Student: The target is antibiotic biosynthesis monooxygenase from Actinomycetota.

Target sequence: MDPLYLVAVIKPKAEGAATVREFLDSMIAATRDEDGCEMYDLVVGDDDPSTWLMIEKWSSREHWDAHMVTPHVAKGNEALAGLLREPTELRFYSAK

Starting minibinder sequence: SLYEIYRRSPYAERLARSPKLRQAAREVLEFVESAAEKGEDLYADAYEKLLEILRKYRIEDPQDRLLLMEFMQYLFVRAEKELEARR

Computed backbone of the complex, before any changes:
Amino acid sequence: MDPLYLVAVIKPKAEGAATVREFLDSMIAATRDEDGCEMYDLVVGDDDPSTWLMIEKWSSREHWDAHMVTPHVAKGNEALAGLLREPTELRFYSAK
Amino acid sequence: SLYEIYRRSPYAERLARSPKLRQAAREVLEFVESAAEKGEDLYADAYEKLLEILRKYRIEDPQDRLLLMEFMQYLFVRAEKELEARR
């Protein structure tokens, strides 16, 4: 199995940023307990603090696919829908 | 109903763009409806069912696979709200 790396680009509205952060903290805890989750870290851009990145590593693409249909992801995406400046962008990478 | 929610959703137009994708989406909807009607854990077997549907309709394009995953997420949340409204 090849590991999967991805970055989720999250752009909270200023008014919703605290709420988005609280929700992401909860989702991080649940996600880190999932099979195949090797890294799930929220980071912020020093040059643009209004854009956040979720840096993720999974043991395989299949592990990430399973993650996508969990309750914490489904509820999280619904809760965030009105709080973002644009939909979350997913960027996928492979190890070299 | 979940069907009415689906028809009004941002997914209806995107999922209708091919017969294979429309058929796969119908089966996703039926799975979520069935689980909700039986009072079952909506998320149990979700991944296995998704894989079954993707294979059955030969949904191979990564964007189409992601769309169906997002649609399933959307339905789970609405099905939970519908179950809570019955209380």
């Amino acid at each position: 199995m090849d590991p999967l790396y991805l970055v989720a680009v999250i752009k909270p509205k200023a008014e919703g940023a605290a709420t988005v952060r609280e929700f992401l903290d909860s989702m991080i805890a649940a996600t880190r307990d999932e099979d195949g989750c090797e890294m799930y870290d929220l980071v912020v851009g020093d040059d643009d603090p209004s854009t956040w990145l979720m840096i993720e590593k999974w043991s395989s693409r299949e592990h990430w696919d399973a993650h996508m249909v969990t309750p914490h992801v489904a509820k999280g995406n619904e809760a965030l829908a009105g709080l973002l400046r644009e939909p979350t962008e997913l960027r996928f990478y492979s190890a070299k | 109903s979940l069907y009415e929610i689906y028809r009004r959703s941002p997914y209806a137009e995107r999922l209708a763009r091919s017969p294979k994708l429309r058929q796969a989406a119908r089966e996703v909807l039926e799975f979520v409806e069935s689980a909700a009607e039986k009072g079952e854990d909506l998320y149990a077997d979700a991944y296995e069912k998704l894989l079954e549907i993707l294979r059955k309709y030969r949904i191979e394009d990564p964007q189409d696979r992601l769309l169906l995953m997002e649609f399933m997420q959307y339905l789970f949340v609405r099905a939970e709200k519908e179950l809570e409204a019955r209380r």

Tutor: All structures here are predicted, and every binding outcome is computed from them rather than measured.

Student: What happens when the first trial changes binder leucine 29 to valine?

Tutor: The edit is predicted to weaken binding, so the starting design remains the incumbent, our best so far. Leu29, in helix 3, has no steady target contact, yet with valine the binder cannot be placed reliably. The contacts don't explain this.

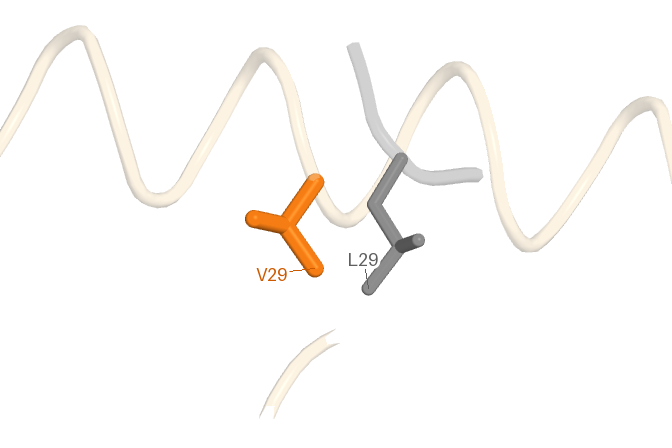
Leucine 29 to valine, with the old side chain gray and the new orange; target residues, otherwise blue, are too distant to appear. Throughout, dashed lines are the polar contacts of just the one model drawn; the text goes by what most predictions agree on, which may be fewer bonds.

Student: What about alanine 35 to lysine with methionine 72 to phenylalanine?

Tutor: This pair is predicted to strengthen binding, and both edits are kept. Position 35, in helix 3, makes no lasting contact either way. In helix 5, Phe72 rests against target Val69, as methionine did. A rigid ring may cover that nonpolar side chain better, though the trial doesn't separate the edits.

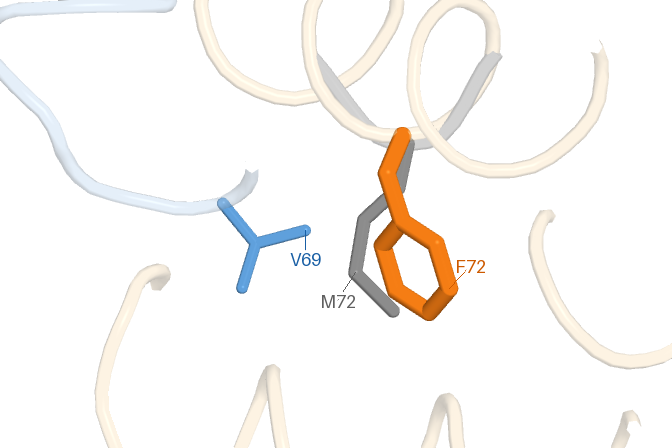
Methionine 72 to phenylalanine, beside target Val69.

Student: And tyrosine 43 to phenylalanine, tyrosine 47 to glycine and glutamate 70 to tyrosine?

Tutor: Predicted binding strengthens, and all three join the incumbent. In a binder loop, Phe43 keeps tyrosine's contacts with target Thr70 and Pro71 and adds Ala74. In helix 4, Tyr47 lay against target Asp65 and Ala66, whereas glycine only grazes Ala66 and Val69. In helix 5, Tyr70 meets target Met68, where glutamate had no steady partner.

Binder Leu50 also gains target Asp65, and binder Leu51 gains Glu62 and Asp65. Removing the bulky Tyr47 may let helix 4 settle closer.

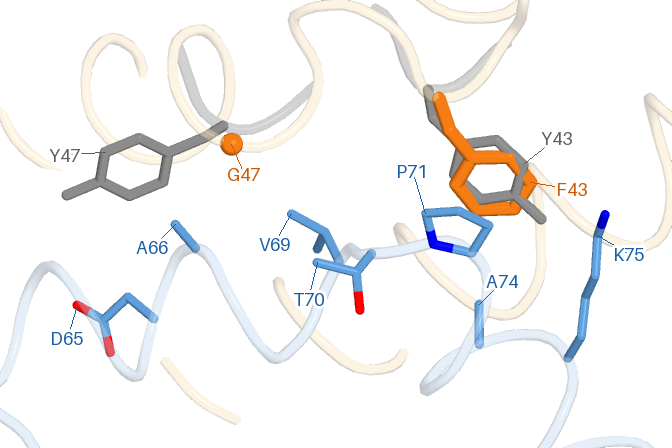
Tyrosine 43 to phenylalanine and tyrosine 47 to glycine, with target residues including Asp65, Ala66, Thr70, Pro71 and Ala74.

Student: How do alanine 46 to glutamate, arginine 65 to leucine and phenylalanine 72 to tyrosine fare?

Tutor: They are predicted to weaken binding greatly. Binder Ala46 and Phe72 both touched target Val69, while binder Arg65 formed a salt bridge with target Asp65, despite the target's like-charged Arg61 nearby. The variant has no dependable placement. Losing the bridge or crowding a nonpolar valine with polar groups could each be responsible.

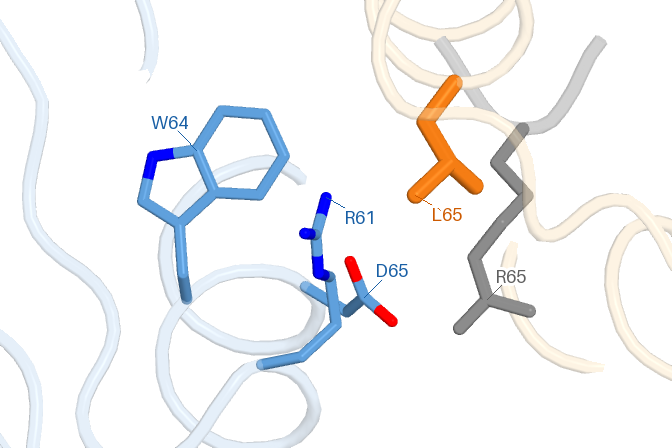
Arginine 65 to leucine, with target Arg61, Trp64 and Asp65.

Student: What does glutamate 27 to aspartate do?

Tutor: Predicted binding is about the same, so the incumbent stays. This helix 3 side chain shortens but keeps its charge, and neither version engages the target.

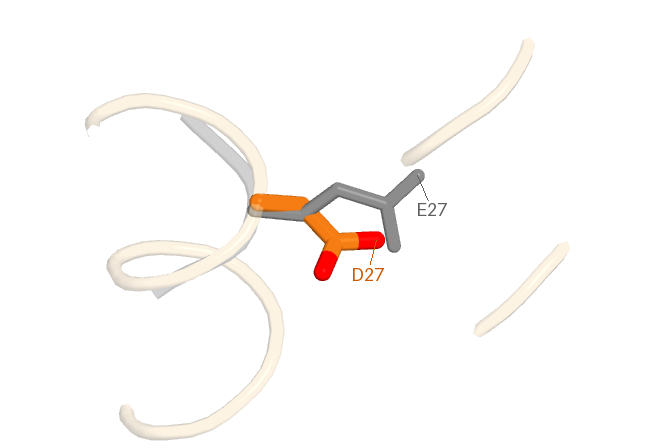
Glutamate 27 to aspartate, with no target residue near enough to draw.

Student: What about tyrosine 70 to leucine with glutamine 73 to phenylalanine?

Tutor: Binding is predicted to weaken sharply, and no convincing complex emerges. Binder Gln73, in helix 5, touched target Ala74 and hydrogen-bonded to target Asn77 and the Met68 backbone. Phenylalanine cannot make those bonds, a plausible cause, although removing the binder's Tyr70 ring from Met68 may contribute.

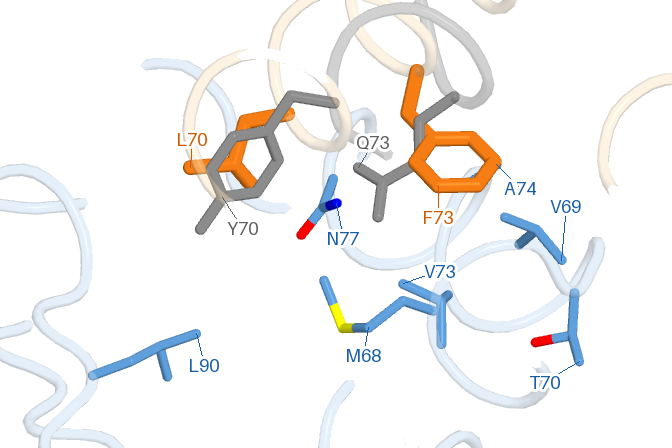
Glutamine 73 to phenylalanine and tyrosine 70 to leucine, with target residues including Met68, Ala74 and Asn77.

Student: And leucine 50 to arginine with leucine 51 to lysine?

Tutor: These edits are predicted to weaken binding severely. In helix 4, Leu50 lay against target Asp65 and Val69, and Leu51 against target Glu62 and Asp65. Positive charges might seem suited to those acids, but the binder's position becomes uncertain. Perhaps the leucines' shape and nonpolar surface matter more here.

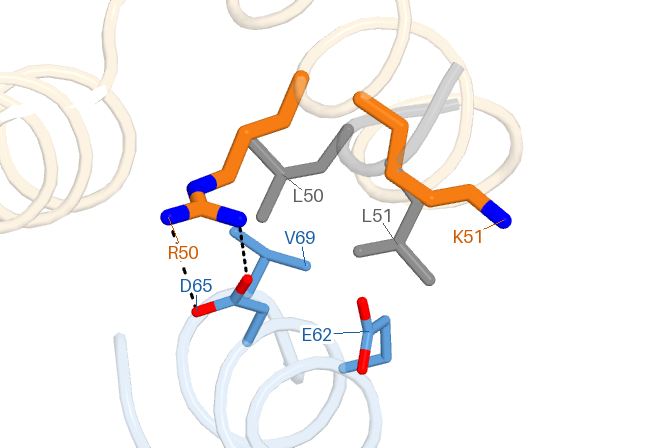
Leucine 50 to arginine and leucine 51 to lysine, with target Glu62, Asp65 and Val69.

Student: What follows from phenylalanine 43 to tyrosine, tyrosine 70 to glutamate and phenylalanine 72 to methionine?

Tutor: Restoring these starting residues is predicted to weaken binding greatly. Binder Tyr43 holds target Thr70 and Pro71 but loses Ala74, and binder Glu70 gives up target Met68. Met72 still touches target Val69, while binder Leu66 loses target Trp64. Reduced nonpolar packing is a likely reason.

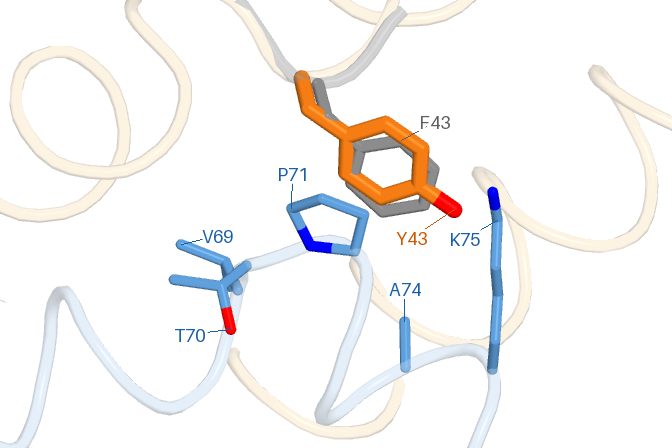
Phenylalanine 43 to tyrosine, with target Val69, Thr70, Pro71, Ala74 and Lys75.

Student: Suppose phenylalanine 43 to tyrosine comes with tyrosine 70 to tryptophan?

Tutor: Predicted binding hardly changes, and neither edit is kept. Tyr43 retains target Thr70 and Pro71 and trades Ala74 for Lys75. Trp70 only brushes target Met68, and binder Arg55 loses a salt bridge to target Glu62. Tyrosine thus seems tolerable at 43, suggesting that the previous loss owed more to the other edits or their combination.

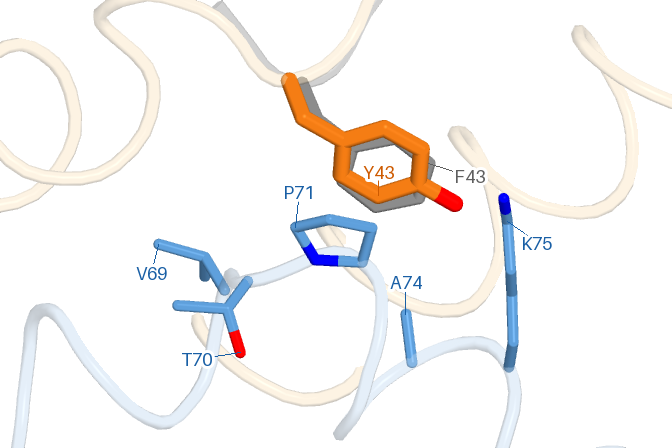
Phenylalanine 43 to tyrosine, near target residues including Thr70, Pro71 and Lys75.

Student: And phenylalanine 43 to leucine alone?

Tutor: That edit is predicted to weaken binding substantially. Leucine keeps target Pro71 but loses Thr70 and Ala74, and the bridge from binder Arg55 to target Glu62 also goes. Being hydrophobic is apparently insufficient, and spanning this patch may take a broad, flat ring.

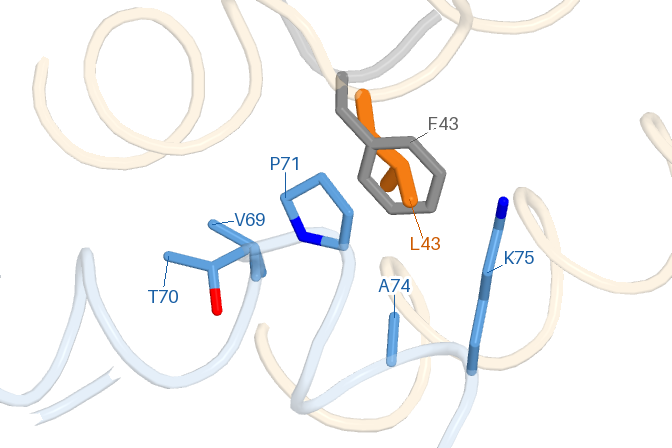
Phenylalanine 43 to leucine, near target residues including Thr70, Pro71 and Ala74.

Student: What about phenylalanine 76 to leucine?

Tutor: It is predicted to strengthen binding, giving a new incumbent. Both side chains, in helix 5, only skim target Val69, so the contacts offer no clear reason. The gain comes despite losing the bridge between binder Arg55 and target Glu62, which suggests that bridge is dispensable.

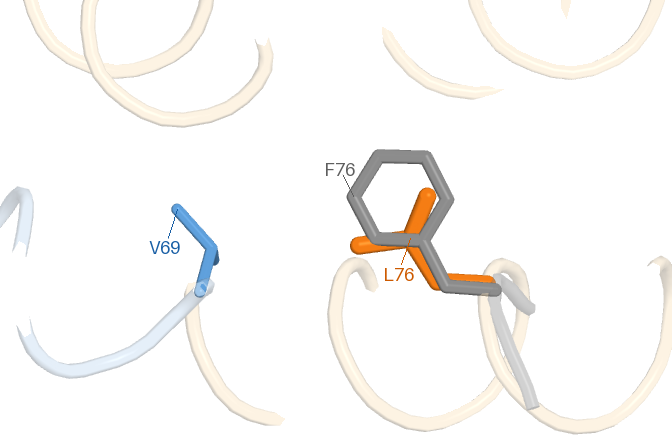
Phenylalanine 76 to leucine, beside target Val69.

Student: How about phenylalanine 43 to valine, tyrosine 70 to isoleucine and arginine 78 to histidine?

Tutor: Predicted binding weakens drastically, with no trustworthy arrangement of the chains. In the incumbent, Phe43 covers target Thr70, Pro71, Ala74 and Lys75, Tyr70 meets target Met68, and Arg78 pairs with target Glu78. The edits remove both rings and replace a positive charge with a mostly neutral histidine, and any of these could matter.

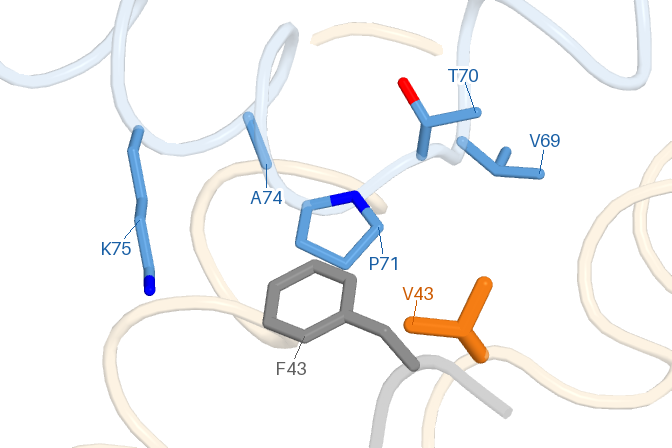
Phenylalanine 43 to valine, with target Val69, Thr70, Pro71, Ala74 and Lys75.

Student: What does leucine 51 to arginine do?

Tutor: It leaves predicted binding roughly level, so leucine stays. Arginine keeps the contact with target Glu62 and drops Asp65. Since position 51 can accept a positive charge, the earlier paired edit may have suffered mainly at position 50, though lysine was never tried alone.

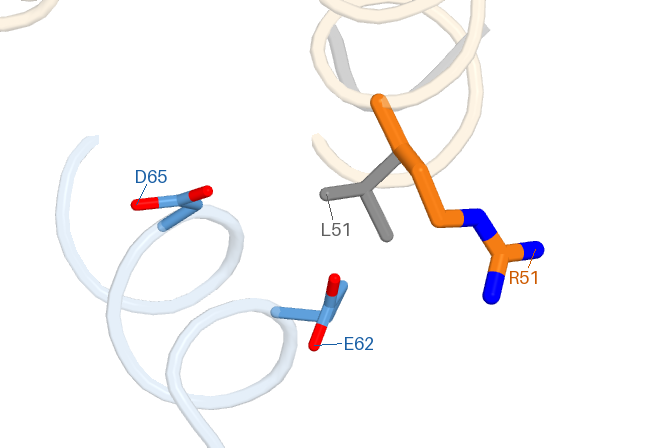
Leucine 51 to arginine, with target Glu62 and Asp65.

Student: And arginine 55 to alanine?

Tutor: No real change in binding is predicted, and the incumbent stands. By now Arg55, in helix 4, has no steady target partner, and alanine has none either. This fits the idea that its earlier bridge contributed little.

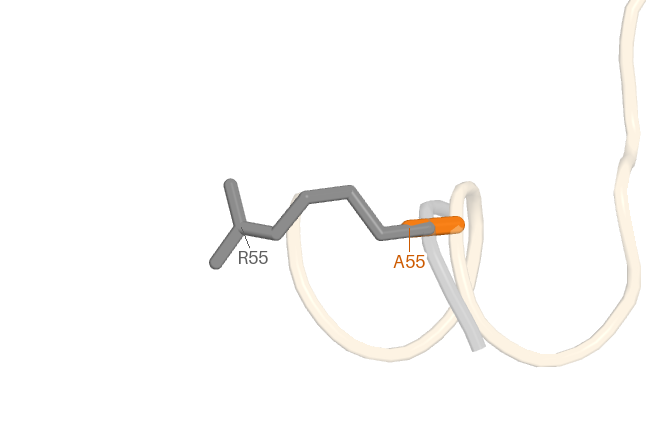
Arginine 55 to alanine, with no target residue within drawing range.

Student: What comes of glycine 47 to leucine with arginine 78 to tyrosine?

Tutor: Together they are predicted to weaken binding greatly. Leu47 presses against target Asp65, Ala66 and Val69, where glycine made little contact. However, binder Leu50 loses target Asp65 and Val69, and binder Phe43 loses target Lys75. Tyr78 also gives up arginine's salt bridge to target Glu78. Bulk at 47 may prop the surfaces apart, but the lost bridge could matter as much.

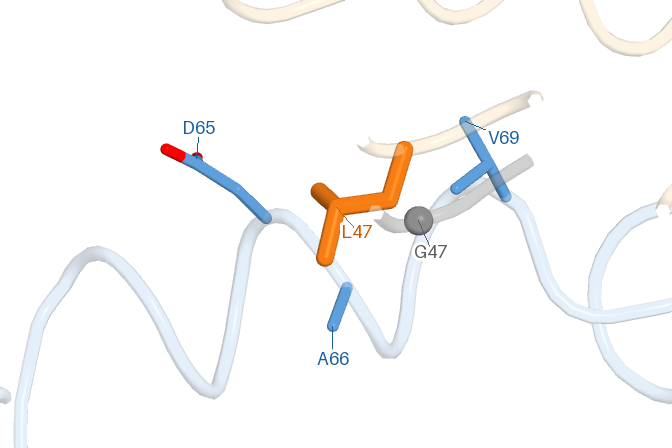
Glycine 47 to leucine, with target Asp65, Ala66 and Val69.

Student: And phenylalanine 43 to isoleucine?

Tutor: Much weaker binding is predicted. The ring lay across target Thr70, Pro71, Ala74 and Lys75, and with isoleucine the binder finds no reliable position. Like leucine, this branched side chain seems a poor substitute for an aromatic face.

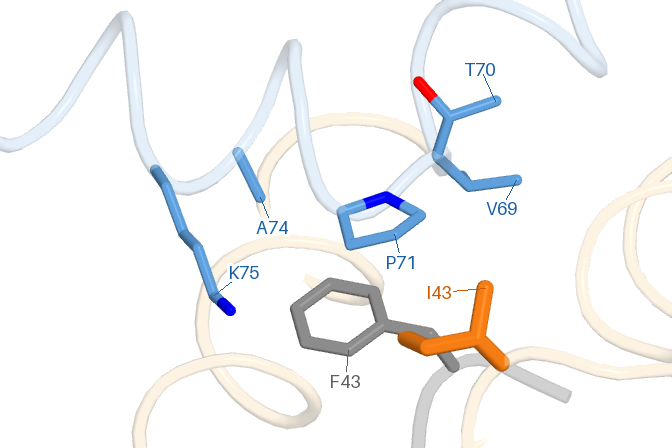
Phenylalanine 43 to isoleucine, with target Val69, Thr70, Pro71, Ala74 and Lys75.

Student: What about arginine 14 to methionine with leucine 42 to proline?

Tutor: The pair is predicted to strengthen binding and enters the incumbent. Neither position 14, in helix 2, nor loop position 42 contacts the target steadily, before or after. Elsewhere, binder Leu76 settles onto target Val69, and target Lys75 now meets binder Val77 instead of Phe43. Proline might stiffen the loop carrying Phe43, but the effect appears indirect and neither edit is isolated.

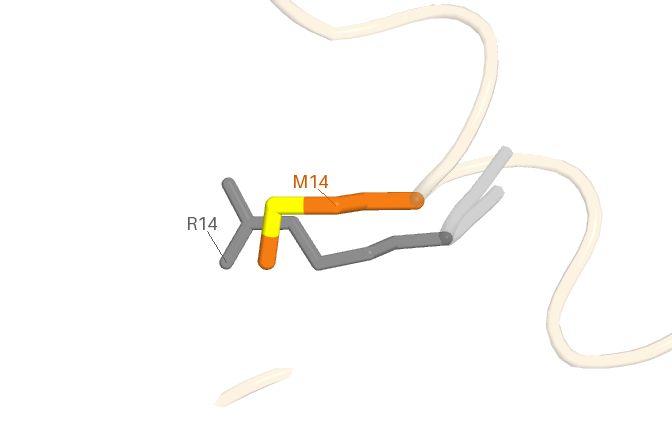
Arginine 14 to methionine, with no target residue close enough to show.

Student: And leucine 54 to arginine with glutamine 73 to tryptophan?

Tutor: Binding is predicted to weaken sharply, leaving the complex poorly defined. Leu54, in helix 4, only grazed target Asp65, whereas Gln73 hydrogen-bonded to target Asn77 and the Met68 backbone. Bulky tryptophan probably cannot reproduce that geometry, though Arg54 may share responsibility.

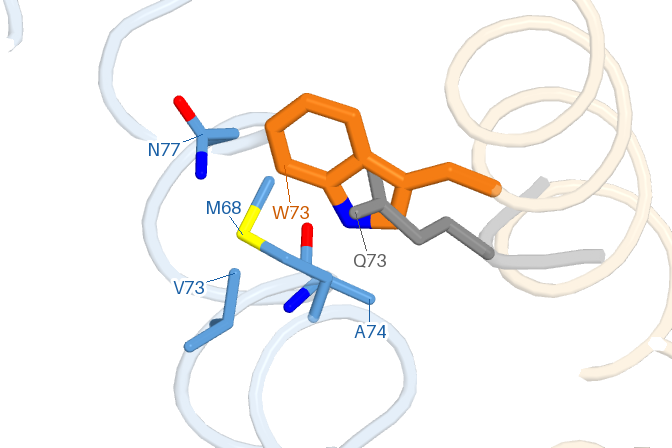
Glutamine 73 to tryptophan, with target Met68, Val73, Ala74 and Asn77.

Student: Which design is best overall?

Tutor: The incumbent carrying Met14, Lys35, Pro42, Phe43, Gly47, Tyr70, Phe72 and Leu76. It is predicted to bind far more strongly than the start, with a confidently modelled interface.

Final sequence: SLYEIYRRSPYAEMLARSPKLRQAAREVLEFVESKAEKGEDPFADAGEKLLEILRKYRIEDPQDRLLLMYFFQYLLVRAEKELEARR

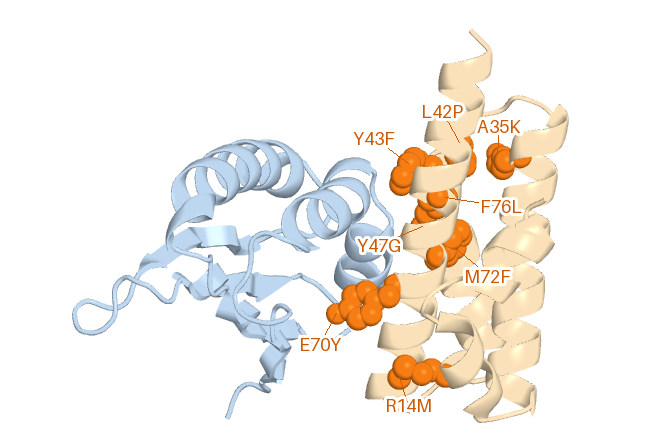
The whole final complex, with the target pale blue, the binder pale orange and side chains that differ from the start as orange spheres.

Student: So what does this target want from a binder?

Tutor: The predictions favor an aromatic ring at binder position 43, over target Thr70, Pro71 and Ala74. That has the clearest support from single edits. They also favor nonpolar cover for target Val69 from binder Ala46, Leu50, Phe72 and Leu76. Binder Leu66, Met69 and Tyr70 extend the packing across target Trp64, Met68 and Leu90, and glycine at 47 seems to leave room for a close approach.

The favored design keeps Gln73 for its hydrogen bonds, along with complementary charges: binder Arg65 with target Asp65, binder Arg78 and Lys81 with target Glu78, and binder Glu80 with target Lys75.

The predictions argue against aliphatic side chains at binder position 43 and valine at 29. Less certainly, because these edits came in groups, they disfavor bulk at 47, charge at 46 or 50, losing the ring at 70, aromatics at 73, and removing Arg65 or Arg78.